# Computed optimization of a nanobody against thioredoxin

## Starting design and binding site

The target is thioredoxin from Lasiosphaeriaceae, a member of a family of small proteins that reduce disulfide bonds in other proteins. The binder is a nanobody of 125 residues, numbered sequentially along the chain rather than by an antibody scheme.

Target sequence: MTVHSIPNDAAFEEAIKSNKIAIVDIGAEWCPDCRATNPIFQRQSEDEKYKGIFFAKLNVDDLKPLSTSLDVRKIPTFLLYKDGVEVARLIEPKQPKLLLDFVEAGL

Starting binder sequence: QVQLVESGGGSVQAGGSLRLSCAASGRTGSVPVVAWFRQAPGKERENVAVIITSGGSAYYAESVKGRFTISRDNAKNTVYLQMNSLKPEDTAVYYCAATPTLTDEPREAERYDYWGQGTQVTVSS

Backbone model:
């Protein structure tokens, strides 16, 4: 299990449409808060408890029009999709527990 | 798209208990953050409690901590506020609110997208 990189719009659409549950980490390499959340998100992706969740990430610098259309104004932002529809989002968590609770909401 | 309906309000003597319910319905089903707010006459609406989805994390205003408990029944898509040891200063209209957006500051009313119509709670001396 791993966090899958999304390189383009088509890959994003496939990730949310082809998986019953997907969580997408929207961030950037220059982002200190993103670097703080990355290892937590990676560890969750490897936890058997969440094997039904497709974990993905995308870089706003590579996919600016997509991130804008998703109304992502702050990073990191995590999007929860169920059956191809965004049902929740987590914006700039400062506490690790909030990210843990958010991923748990995917179950 | 989400509709919230509160119930369980009413009148009670000080020291008594009430349980408020907030039933959610609509196109999306469940929402990850549900909160109770209250507004007393002449005062601003204030947060009472917040619950975050299946993890069950809950936050309380200091004025109600130890007396009120927020909980969720996922099967019924309903959130409860159990209010014990009620005081006259708990008299207010209680509102259920919900949002699909989590942040570290879930107590601000401006963060909530969906609101119920409110239910009156009156606590007499």
């Amino acid at each position: 299990m791993t966090v899958h990189s999304i390189p383009n719009d088509a890959a994003f659409e496939e990730a949310i449409k082809s998986n019953k549950i997907a969580i997408v980490d929207i961030g950037a390499e220059w982002c200190p808060d993103c670097r703080a959340t990355n290892p937590i998100f990676q560890r969750q992706s490897e936890d058997e408890k969440y094997k039904g969740i497709f974990f993905a990430k995308l870089n706003v610098d590579d996919l600016k029009p997509l991130s804008t259309s998703l109304d992502v104004r702050k990073i990191p932002t995590f999007l929860l999709y169920k059956d191809g529809v965004e049902v929740a989002r987590l914006i700039e968590p400062k506490q690790p527990k909030l990210l843990l609770d958010f991923v748990e909401a995917g179950l | 798209q989400v509709q919230l309906v509160e119930s369980g309000g009413g009148s009670v003597q000080a020291g008594g208990s009430l349980r408020l319910s907030c039933a959610a319905s609509g196109r999306t089903g469940s929402v990850p953050v549900v909160a109770w707010f209250r507004q007393a006459p002449g005062k601003e609406r204030e947060n009472v409690a917040v619950i975050i989805t299946s993890g069950g994390s809950a936050y309380y205003a200091e004025s109600v901590k130890g007396r009120f408990t927020i909980s969720r029944d996922n099967a019924k898509n309903t959130v409860y506020l159990q209010m014990n040891s009620l005081k006259p200063e708990d008299t207010a209209v209680y509102y259920c609110a919900a949002t699909p957006t989590l942040t570290d500051e879930p107590r601000e009313a401006e963060r909530y997208d969906y609101w119920g119509q409110g239910t009156q709670v009156t606590v007499s001396s």

No binding was measured: the structures and the outcomes reported here both come from computational prediction.

In the starting model, the nanobody sits on a surface built from three parts of the target: a strand (Val85 to Ile91), the loop after it (Glu92 to Gln95) and a helix (Lys97 to Ala105). The strand and parts of the helix offer an oily surface, while Asp101 and Glu104 give the helix an acidic patch and Lys94 gives the loop a positive charge.

CDR3 makes most of the contacts. The backbones of binder Pro100 and Leu102 hydrogen-bond with the strand, at target Arg89 and at Arg89 and Ile91 respectively. The Leu102 side chain rests against target Leu90, Leu98 and Phe102, Thr101 lies against Arg89 and Ile91, and Asp104 reaches the loop. CDR2 meets the helix through Thr53, next to Ala105, and Ser57, which hydrogen-bonds to Lys97 and Asp101. CDR1 contributes Pro32, which lies against Ala88.

Each candidate below changes one residue of the working design, meaning the best design found up to that point.

## Gly55Arg

Gly55 lies in CDR2, facing the target's helix. Having no side chain, it makes no lasting contact with the target. The mutation introduces a long, positively charged one.

The Gly55Arg candidate is compared with the starting design, and its predicted binding is judged better. It becomes the working design.

In the model, Arg55 lies against target Leu100, Asp101 and Glu104 and forms a salt bridge with Asp101. Nearby, binder Ile52 now meets Asp101 and Ser54 meets Glu104, while Pro32 loses its packing on Ala88. The likely reason for the gain is charge: a positive side chain suits an acidic stretch of helix.

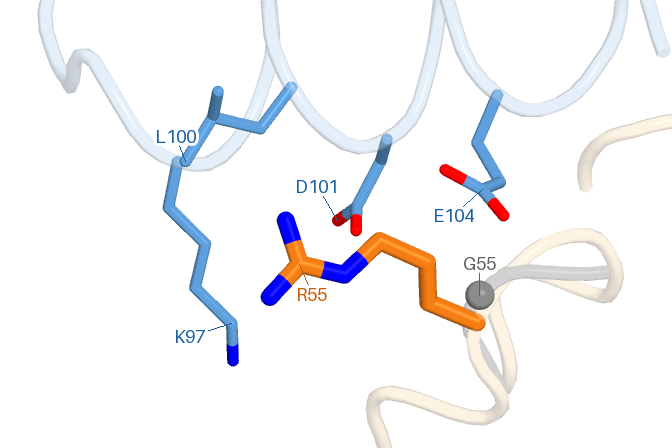
Close-up of Gly55Arg, with the old side chain in gray, the new one in orange and target residues Lys97, Leu100, Asp101 and Glu104 in blue. These views use one predicted model apiece and draw its polar contacts as dashes; some don't hold up in repeat predictions, and the text doesn't count them.

## Thr101Met

Thr101 sits in CDR3 beside the target's strand, where its small side chain contacts Arg89 and Ile91. Methionine is longer, more flexible and lacks the hydroxyl group.

Thr101Met probably impairs binding severely, according to the prediction. The working design keeps Thr101.

The model does not settle on a reliable placement for the methionine variant, so no replacement contacts can be described. A plausible reading is that the longer side chain is too large for a position that threonine fills compactly.

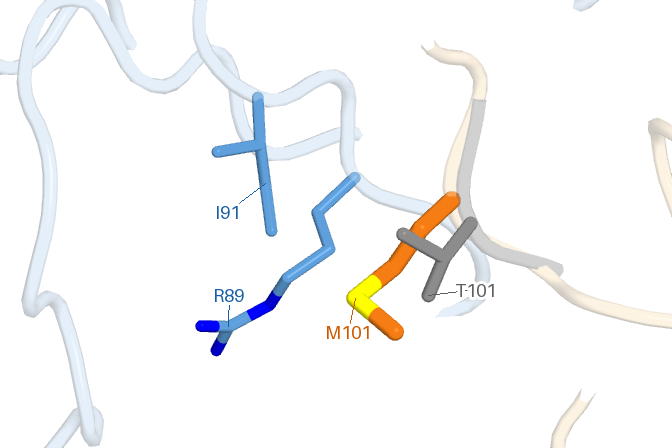
Close-up of Thr101Met with target residues Arg89 and Ile91.

## Arg111Lys

Arg111 belongs to the far end of CDR3 and has no steady contact with the target. Lysine keeps the positive charge on a differently shaped side chain.

Given Arg111Lys, the candidate is expected to bind the target about as well as the working design, which is left unchanged.

Lys111 also makes no steady contact. The result fits a conservative swap, with charge retained, at a position away from the interface.

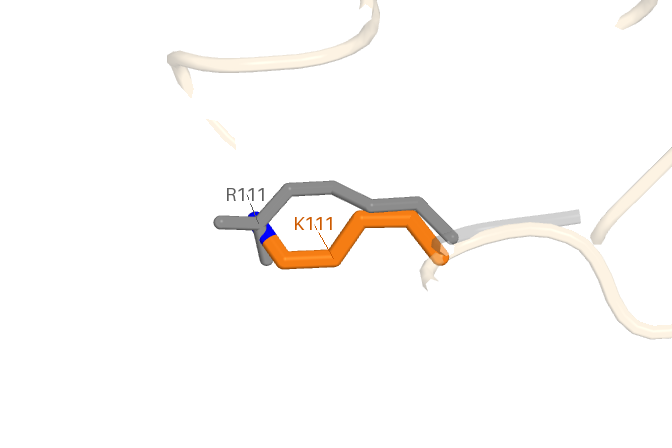
Close-up of Arg111Lys, with no target residue close enough to be drawn.

## Ser57Pro

Ser57, in CDR2, hydrogen-bonds to Lys97 and Asp101 on the target's helix. Proline is similarly small, but its side chain is nonpolar and cannot form hydrogen bonds.

Relative to the working design, predicted binding deteriorates sharply, and Ser57 is retained.

Pro57 has no steady contact with the target. The disturbance extends to its neighbors: Ser54 no longer meets Ala105, and Arg55 loses its packing on Leu100 and Glu104. The loss of serine's polar group probably contributes.

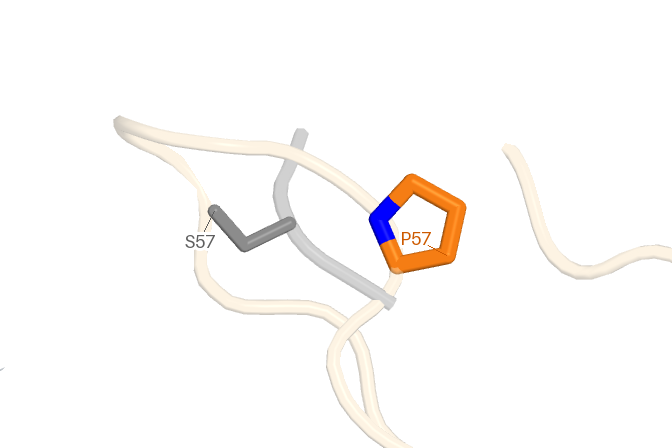
Close-up of Ser57Pro, with the old binder laid onto the new pose and no target residue close enough to be drawn.

## Ser57Lys

The same serine, with its hydrogen bonds to target Lys97 and Asp101, is now replaced by lysine. This side chain is polar, but much longer and positively charged.

Should the binder carry Ser57Lys, its affinity for the target is predicted to fall by a large margin. Ser57 stays in the working design.

No trustworthy pose emerges for Lys57, so its contacts remain unknown. Asp101 might have welcomed a positive charge, but Lys97 is also close by. Taken with the proline result, this suggests that the site needs a side chain both small and polar.

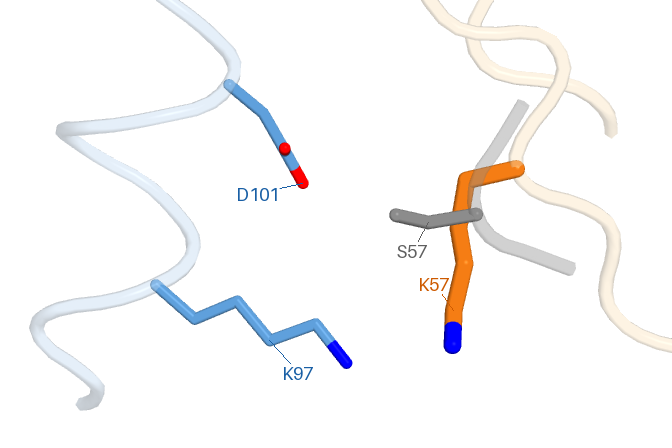
Close-up of Ser57Lys with target residues Lys97 and Asp101.

## Thr101Gln

This candidate returns to Thr101, the CDR3 residue lying against target Arg89 and Ile91. Glutamine is polar, unlike methionine, but it is also longer than threonine.

The Thr101Gln candidate is assessed against the working design, and its predicted binding is judged far worse. Thr101 remains.

Again, the model gives no dependable position for the new side chain. Because a polar and a nonpolar replacement both fare badly, the extra length they share is a more likely problem than polarity alone.

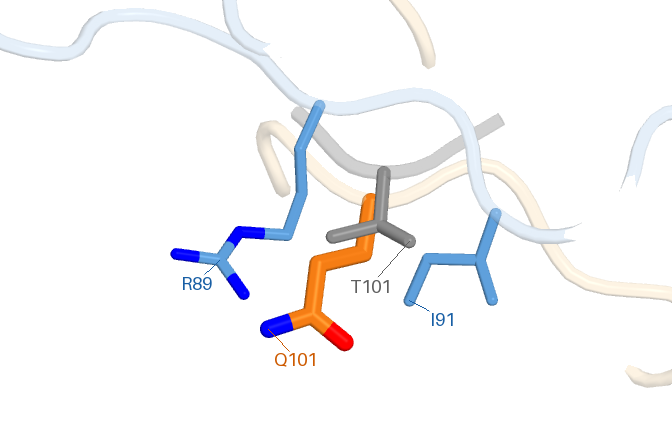
Close-up of Thr101Gln with target residues Arg89 and Ile91.

## Leu102Tyr

Leu102 is central to CDR3. Its backbone hydrogen-bonds with target Arg89 and Ile91, while its side chain lies against Leu90 and Phe102. Tyrosine is larger and aromatic, and carries a hydroxyl group.

Leu102Tyr probably impairs binding, and the predicted loss is large. The working design keeps Leu102.

The contacts do not explain this result. Tyr102 keeps the backbone hydrogen bonds and the packing on Leu90 and Phe102, and even adds Leu98. Tyrosine's greater bulk may carry a cost that a list of contacts does not show.

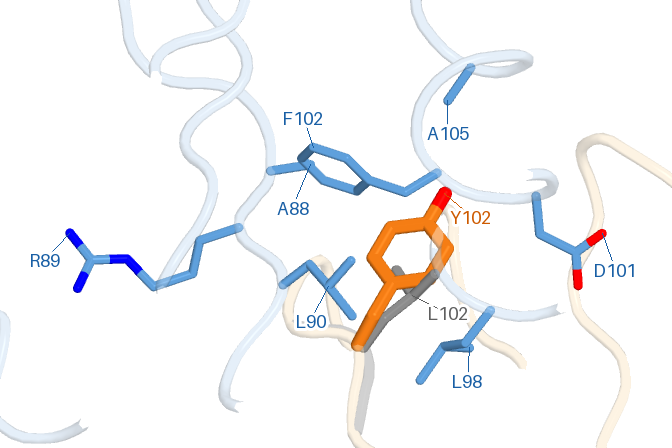
Close-up of Leu102Tyr with target residues Ala88, Arg89, Leu90, Leu98, Asp101, Phe102 and Ala105.

## Thr103Lys

Thr103 follows Leu102 in CDR3 and only grazes target Ile91 and Leu98. Lysine puts a long, charged side chain in place of a small one.

Given Thr103Lys, the candidate is expected to fall far short of the working design in binding the target. Thr103 is kept.

The modelled position of Lys103 is too uncertain to interpret. Since the nearby target residues are both oily, a positive charge is probably a poor match for them.

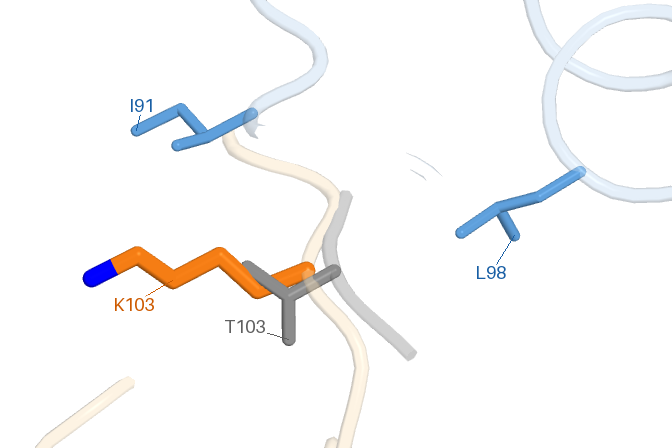
Close-up of Thr103Lys with target residues Ile91 and Leu98.

## Ser54Asn

Ser54, in CDR2, uses its side chain to hydrogen-bond to the backbone of target Asp101, and it also contacts Glu104 and Ala105. Asparagine is still polar and uncharged, but larger.

Predicted binding for Ser54Asn deteriorates greatly relative to the working design, so Ser54 stays.

Asn54 has no steady contact with the target. Arg55 shifts as well: it gains a salt bridge with Glu104 but loses its packing on Leu100 and comes near Lys49, a target residue of like charge. The added size of asparagine is probably enough to upset this close-fitting part of the loop.

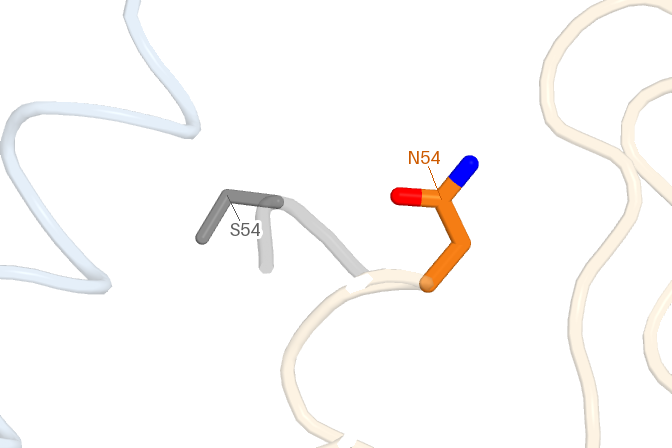
Close-up of Ser54Asn, with the old binder laid onto the new pose and no target residue close enough to be drawn.

## Pro106Phe

Pro106 lies further along CDR3, past the residues that touch the strand, and makes no steady contact with the target. Phenylalanine is a larger, aromatic, oily side chain.

Should the binder carry Pro106Phe, its affinity for the target is predicted to rise by a large margin. The mutation is carried forward alongside Arg55.

The contacts account for little of this. Phe106 only brushes target Leu98, and Leu102 loses its packing on Phe102. The benefit may come partly from within the binder, for instance through a better-settled CDR3, but the contacts cannot confirm that.

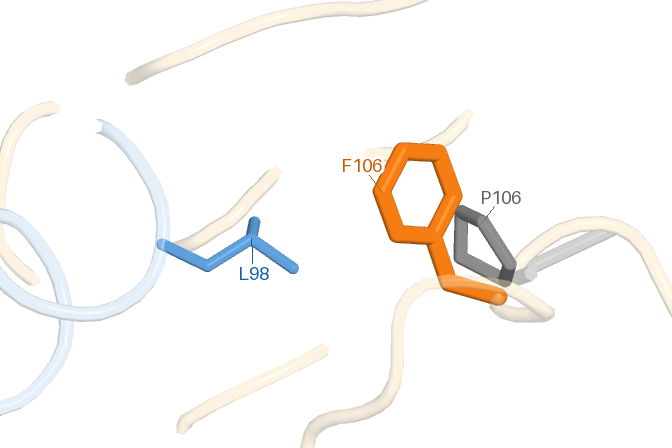
Close-up of Pro106Phe with target residue Leu98.

## Arg55Leu

Arg55, carried in the working design, lies against target Leu100, Asp101 and Glu104 and forms a salt bridge with Asp101. Leucine is shorter, oily and uncharged.

The Arg55Leu candidate is set against the working design, and its predicted binding is judged far worse. Arg55 is kept.

Leu55 just reaches Glu104. Ile52 loses its contact with Asp101, and Ser54 loses both its hydrogen bond to the Asp101 backbone and its contact with Glu104. An oily side chain probably suits this acidic patch poorly.

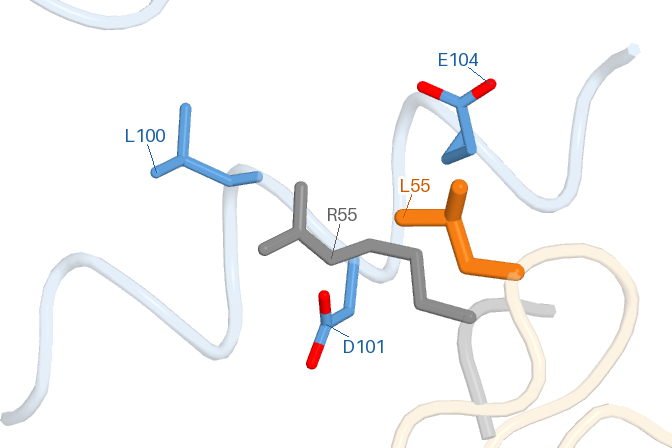
Close-up of Arg55Leu with target residues Leu100, Asp101 and Glu104.

## Pro32Ile

Pro32, in CDR1, now makes only slight contact with Ala88 on the target's strand. Isoleucine is also oily, but has a larger, more flexible side chain.

Pro32Ile probably improves binding, according to the prediction. It joins Arg55 and Phe106 in the working design.

Ile32 packs firmly on Ala88. Nearby, the side chain of binder Ser30 gains a hydrogen bond to the backbone of Val87. Greater oily contact with the strand is a reasonable explanation, possibly helped by the new hydrogen bond.

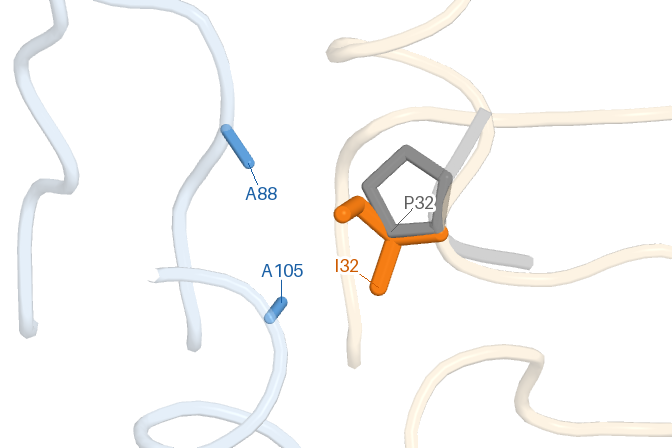
Close-up of Pro32Ile with target residues Ala88 and Ala105.

## Asp104Tyr

Asp104, in CDR3, reaches the loop between the target's strand and helix. It contacts Pro93, Lys94 and Leu98, and its side chain hydrogen-bonds to the Lys94 backbone and to Gln95. Tyrosine is bulky and aromatic, with no negative charge.

Given Asp104Tyr, the candidate is expected to fall short of the working design in binding the target. Asp104 remains.

Tyr104 keeps only the packing on Lys94. The loss of a negative, hydrogen-bonding group beside a lysine probably explains the decline.

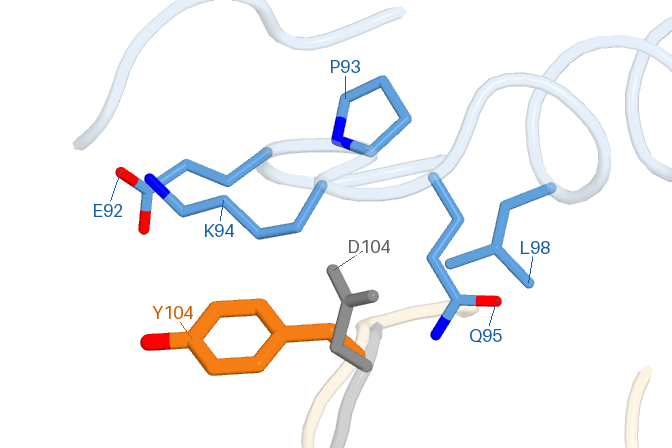
Close-up of Asp104Tyr with target residues Glu92, Pro93, Lys94, Gln95 and Leu98.

## Phe106Leu

Phe106, carried in the working design, makes slight contact with target Leu98. Leucine is likewise oily, but smaller and not aromatic.

Relative to the working design, predicted binding persists essentially unchanged. Phe106 is retained.

Leu106 has no steady contact with the target, while Leu102 regains its packing on Phe102. The near-equal result suggests that an oily side chain matters here more than an aromatic ring.

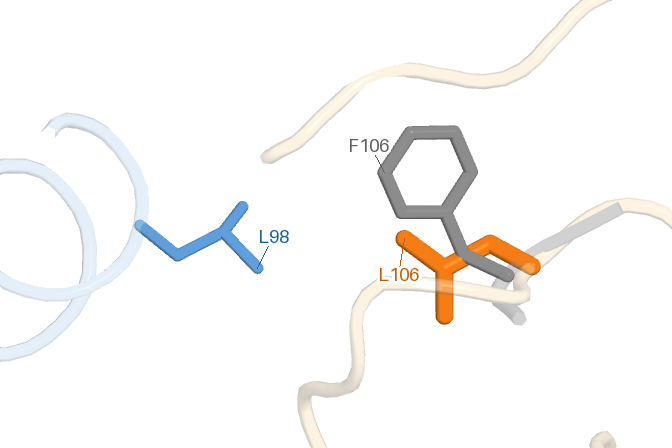
Close-up of Phe106Leu with target residue Leu98.

## Arg55Gly

Arg55 is tested again, this time by restoring the original glycine. The change removes the side chain that meets Leu100, Asp101 and Glu104, including its salt bridge with Asp101.

Should the binder carry Arg55Gly, its affinity for the target is predicted to fall. The working design keeps Arg55.

Gly55 makes no steady contact, and Ser54 loses its hydrogen bond to the Asp101 backbone, although Phe106 now packs on Leu98. The loss of arginine's charge is the simplest explanation, and it agrees with the earlier gain from Gly55Arg.

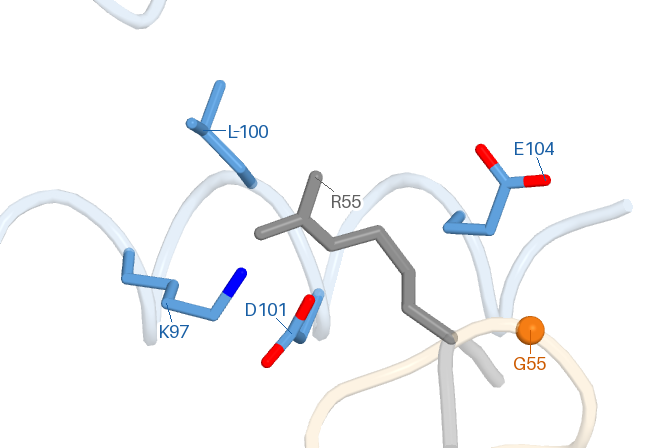
Close-up of Arg55Gly with target residues Lys97, Leu100, Asp101 and Glu104.

## Asp104Ile

The CDR3 aspartate that contacts Pro93, Lys94 and Leu98, and hydrogen-bonds to the Lys94 backbone and Gln95, is now exchanged for isoleucine, an oily residue with no polar side-chain group.

The Asp104Ile candidate is weighed against the working design, and its predicted binding is judged far worse. Asp104 stays.

Ile104 only skims Leu98, although Thr103 gains packing on Ile91. As with tyrosine, the negative charge is gone, and isoleucine cannot replace any of the lost hydrogen bonds.

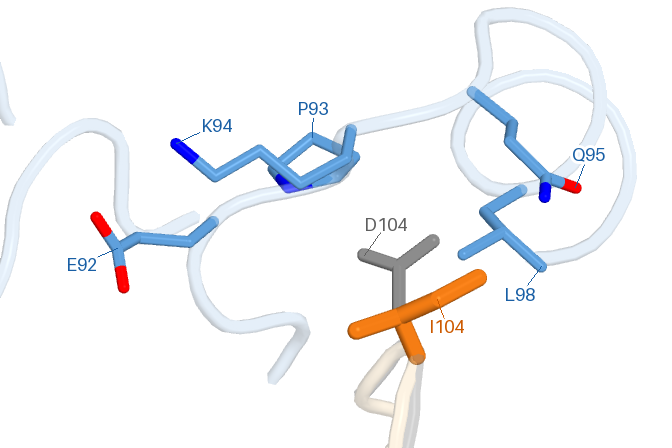
Close-up of Asp104Ile with target residues Glu92, Pro93, Lys94, Gln95 and Leu98.

## Leu102Asp

Leu102 is tested with aspartate, which is smaller than tyrosine and negatively charged. In the working design, the leucine side chain lies against target Leu90 and Leu98, and its backbone hydrogen-bonds with Arg89 and Ile91.

Leu102Asp probably impairs binding, again with a large predicted loss. Leu102 is kept.

No reliable pose is available for Asp102. A charged side chain is likely to be unfavorable among the target's oily residues.

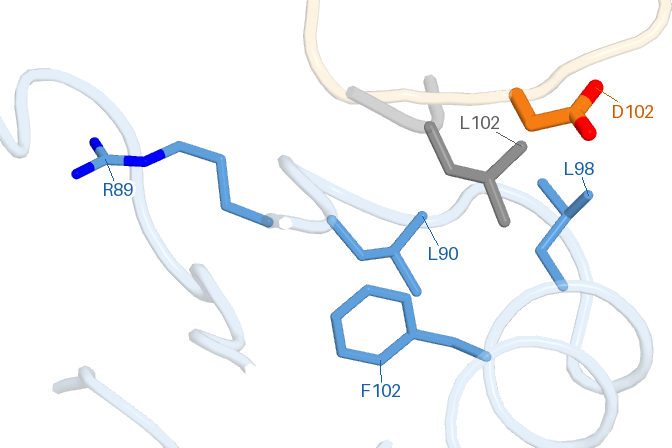
Close-up of Leu102Asp with target residues Arg89, Leu90, Leu98 and Phe102.

## Ile52Leu

Ile52, in CDR2, packs on target Asp101. Leucine has the same atoms in a different arrangement, so size and oiliness barely change.

Given Ile52Leu, the candidate is expected to fall far short of the working design in binding the target. Ile52 remains.

Leu52 still packs on Asp101, and Leu102 and Phe106 gain contacts with Phe102 and Leu98. However, Ser54 loses its hydrogen bond to the Asp101 backbone and its packing on Ala105, and Arg55 loses Leu100. The changed side-chain shape may disturb the rest of CDR2.

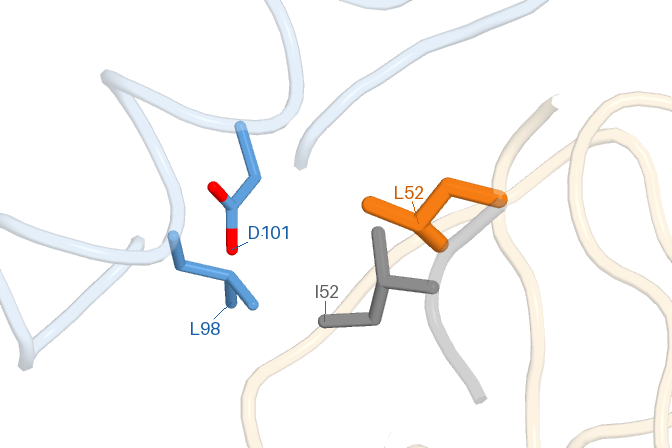
Close-up of Ile52Leu with target residues Leu98 and Asp101.

## Gly29Ser

Gly29, in CDR1, lies at the edge of the interface and lightly touches target Val87. Serine adds a small polar side chain.

Relative to the working design, predicted binding holds about level, and Gly29 is retained.

Ser29 makes the same light contact with Val87. A small addition that gains no new contact would be expected to matter little.

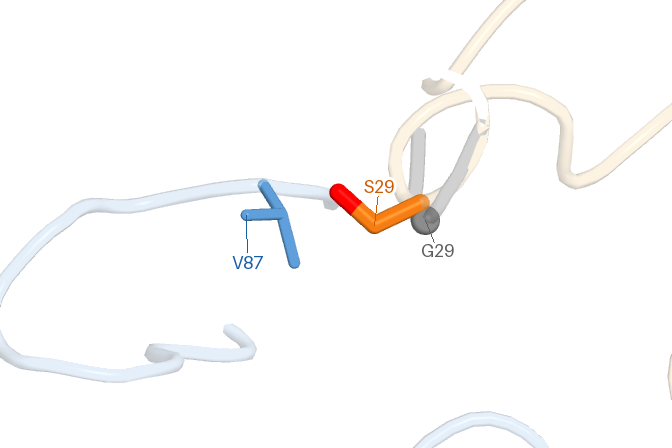
Close-up of Gly29Ser with target residue Val87.

## Final design

The best design carries Gly55Arg, Pro106Phe and Pro32Ile, and is predicted to bind far better than the starting design.

Final binder sequence: QVQLVESGGGSVQAGGSLRLSCAASGRTGSVIVVAWFRQAPGKERENVAVIITSRGSAYYAESVKGRFTISRDNAKNTVYLQMNSLKPEDTAVYYCAATPTLTDEFREAERYDYWGQGTQVTVSS

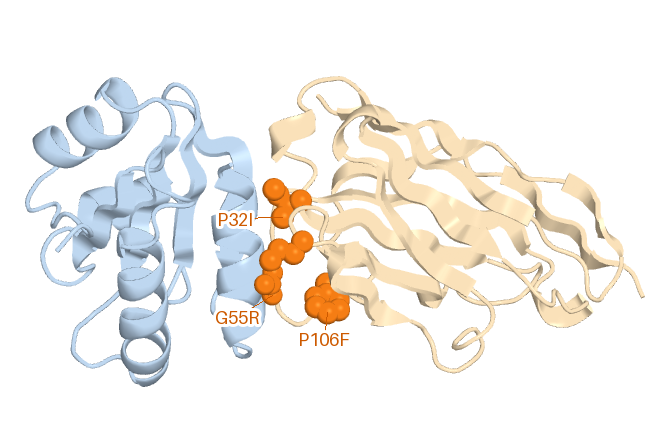
The whole final complex, with the target in pale blue, the binder in pale orange and the side chains that differ from the start shown as orange spheres.

## What this target wants from a binder

The predictions favor a CDR3 that runs along the target's strand, with Leu102 at its center. Position 102 calls for leucine's moderate, oily side chain: both a bulky aromatic and a charged residue fare far worse. Next to it, threonine is preferred at 101 over two longer residues, and lysine is strongly disfavored at 103. Position 104 should keep aspartate, whose charge and hydrogen bonds suit Lys94 and Gln95.

Against the acidic helix, the predictions favor arginine at 55, with glycine worse and leucine far worse. The surrounding CDR2 residues tolerate little change. Small, polar serines are preferred at 54 and 57, and even the subtle move from isoleucine to leucine at 52 is costly.

Isoleucine at 32 is favored over proline, consistent with fuller packing on Ala88. At 106, phenylalanine and leucine are predicted to perform about equally, and phenylalanine far outperforms proline, though the contacts do not show why. Positions 29 and 111 each tolerate the one conservative change tested.

The main things to avoid are charge against the oily strand, long side chains at tightly fitted positions, and the loss of polar groups that meet the helix or the loop.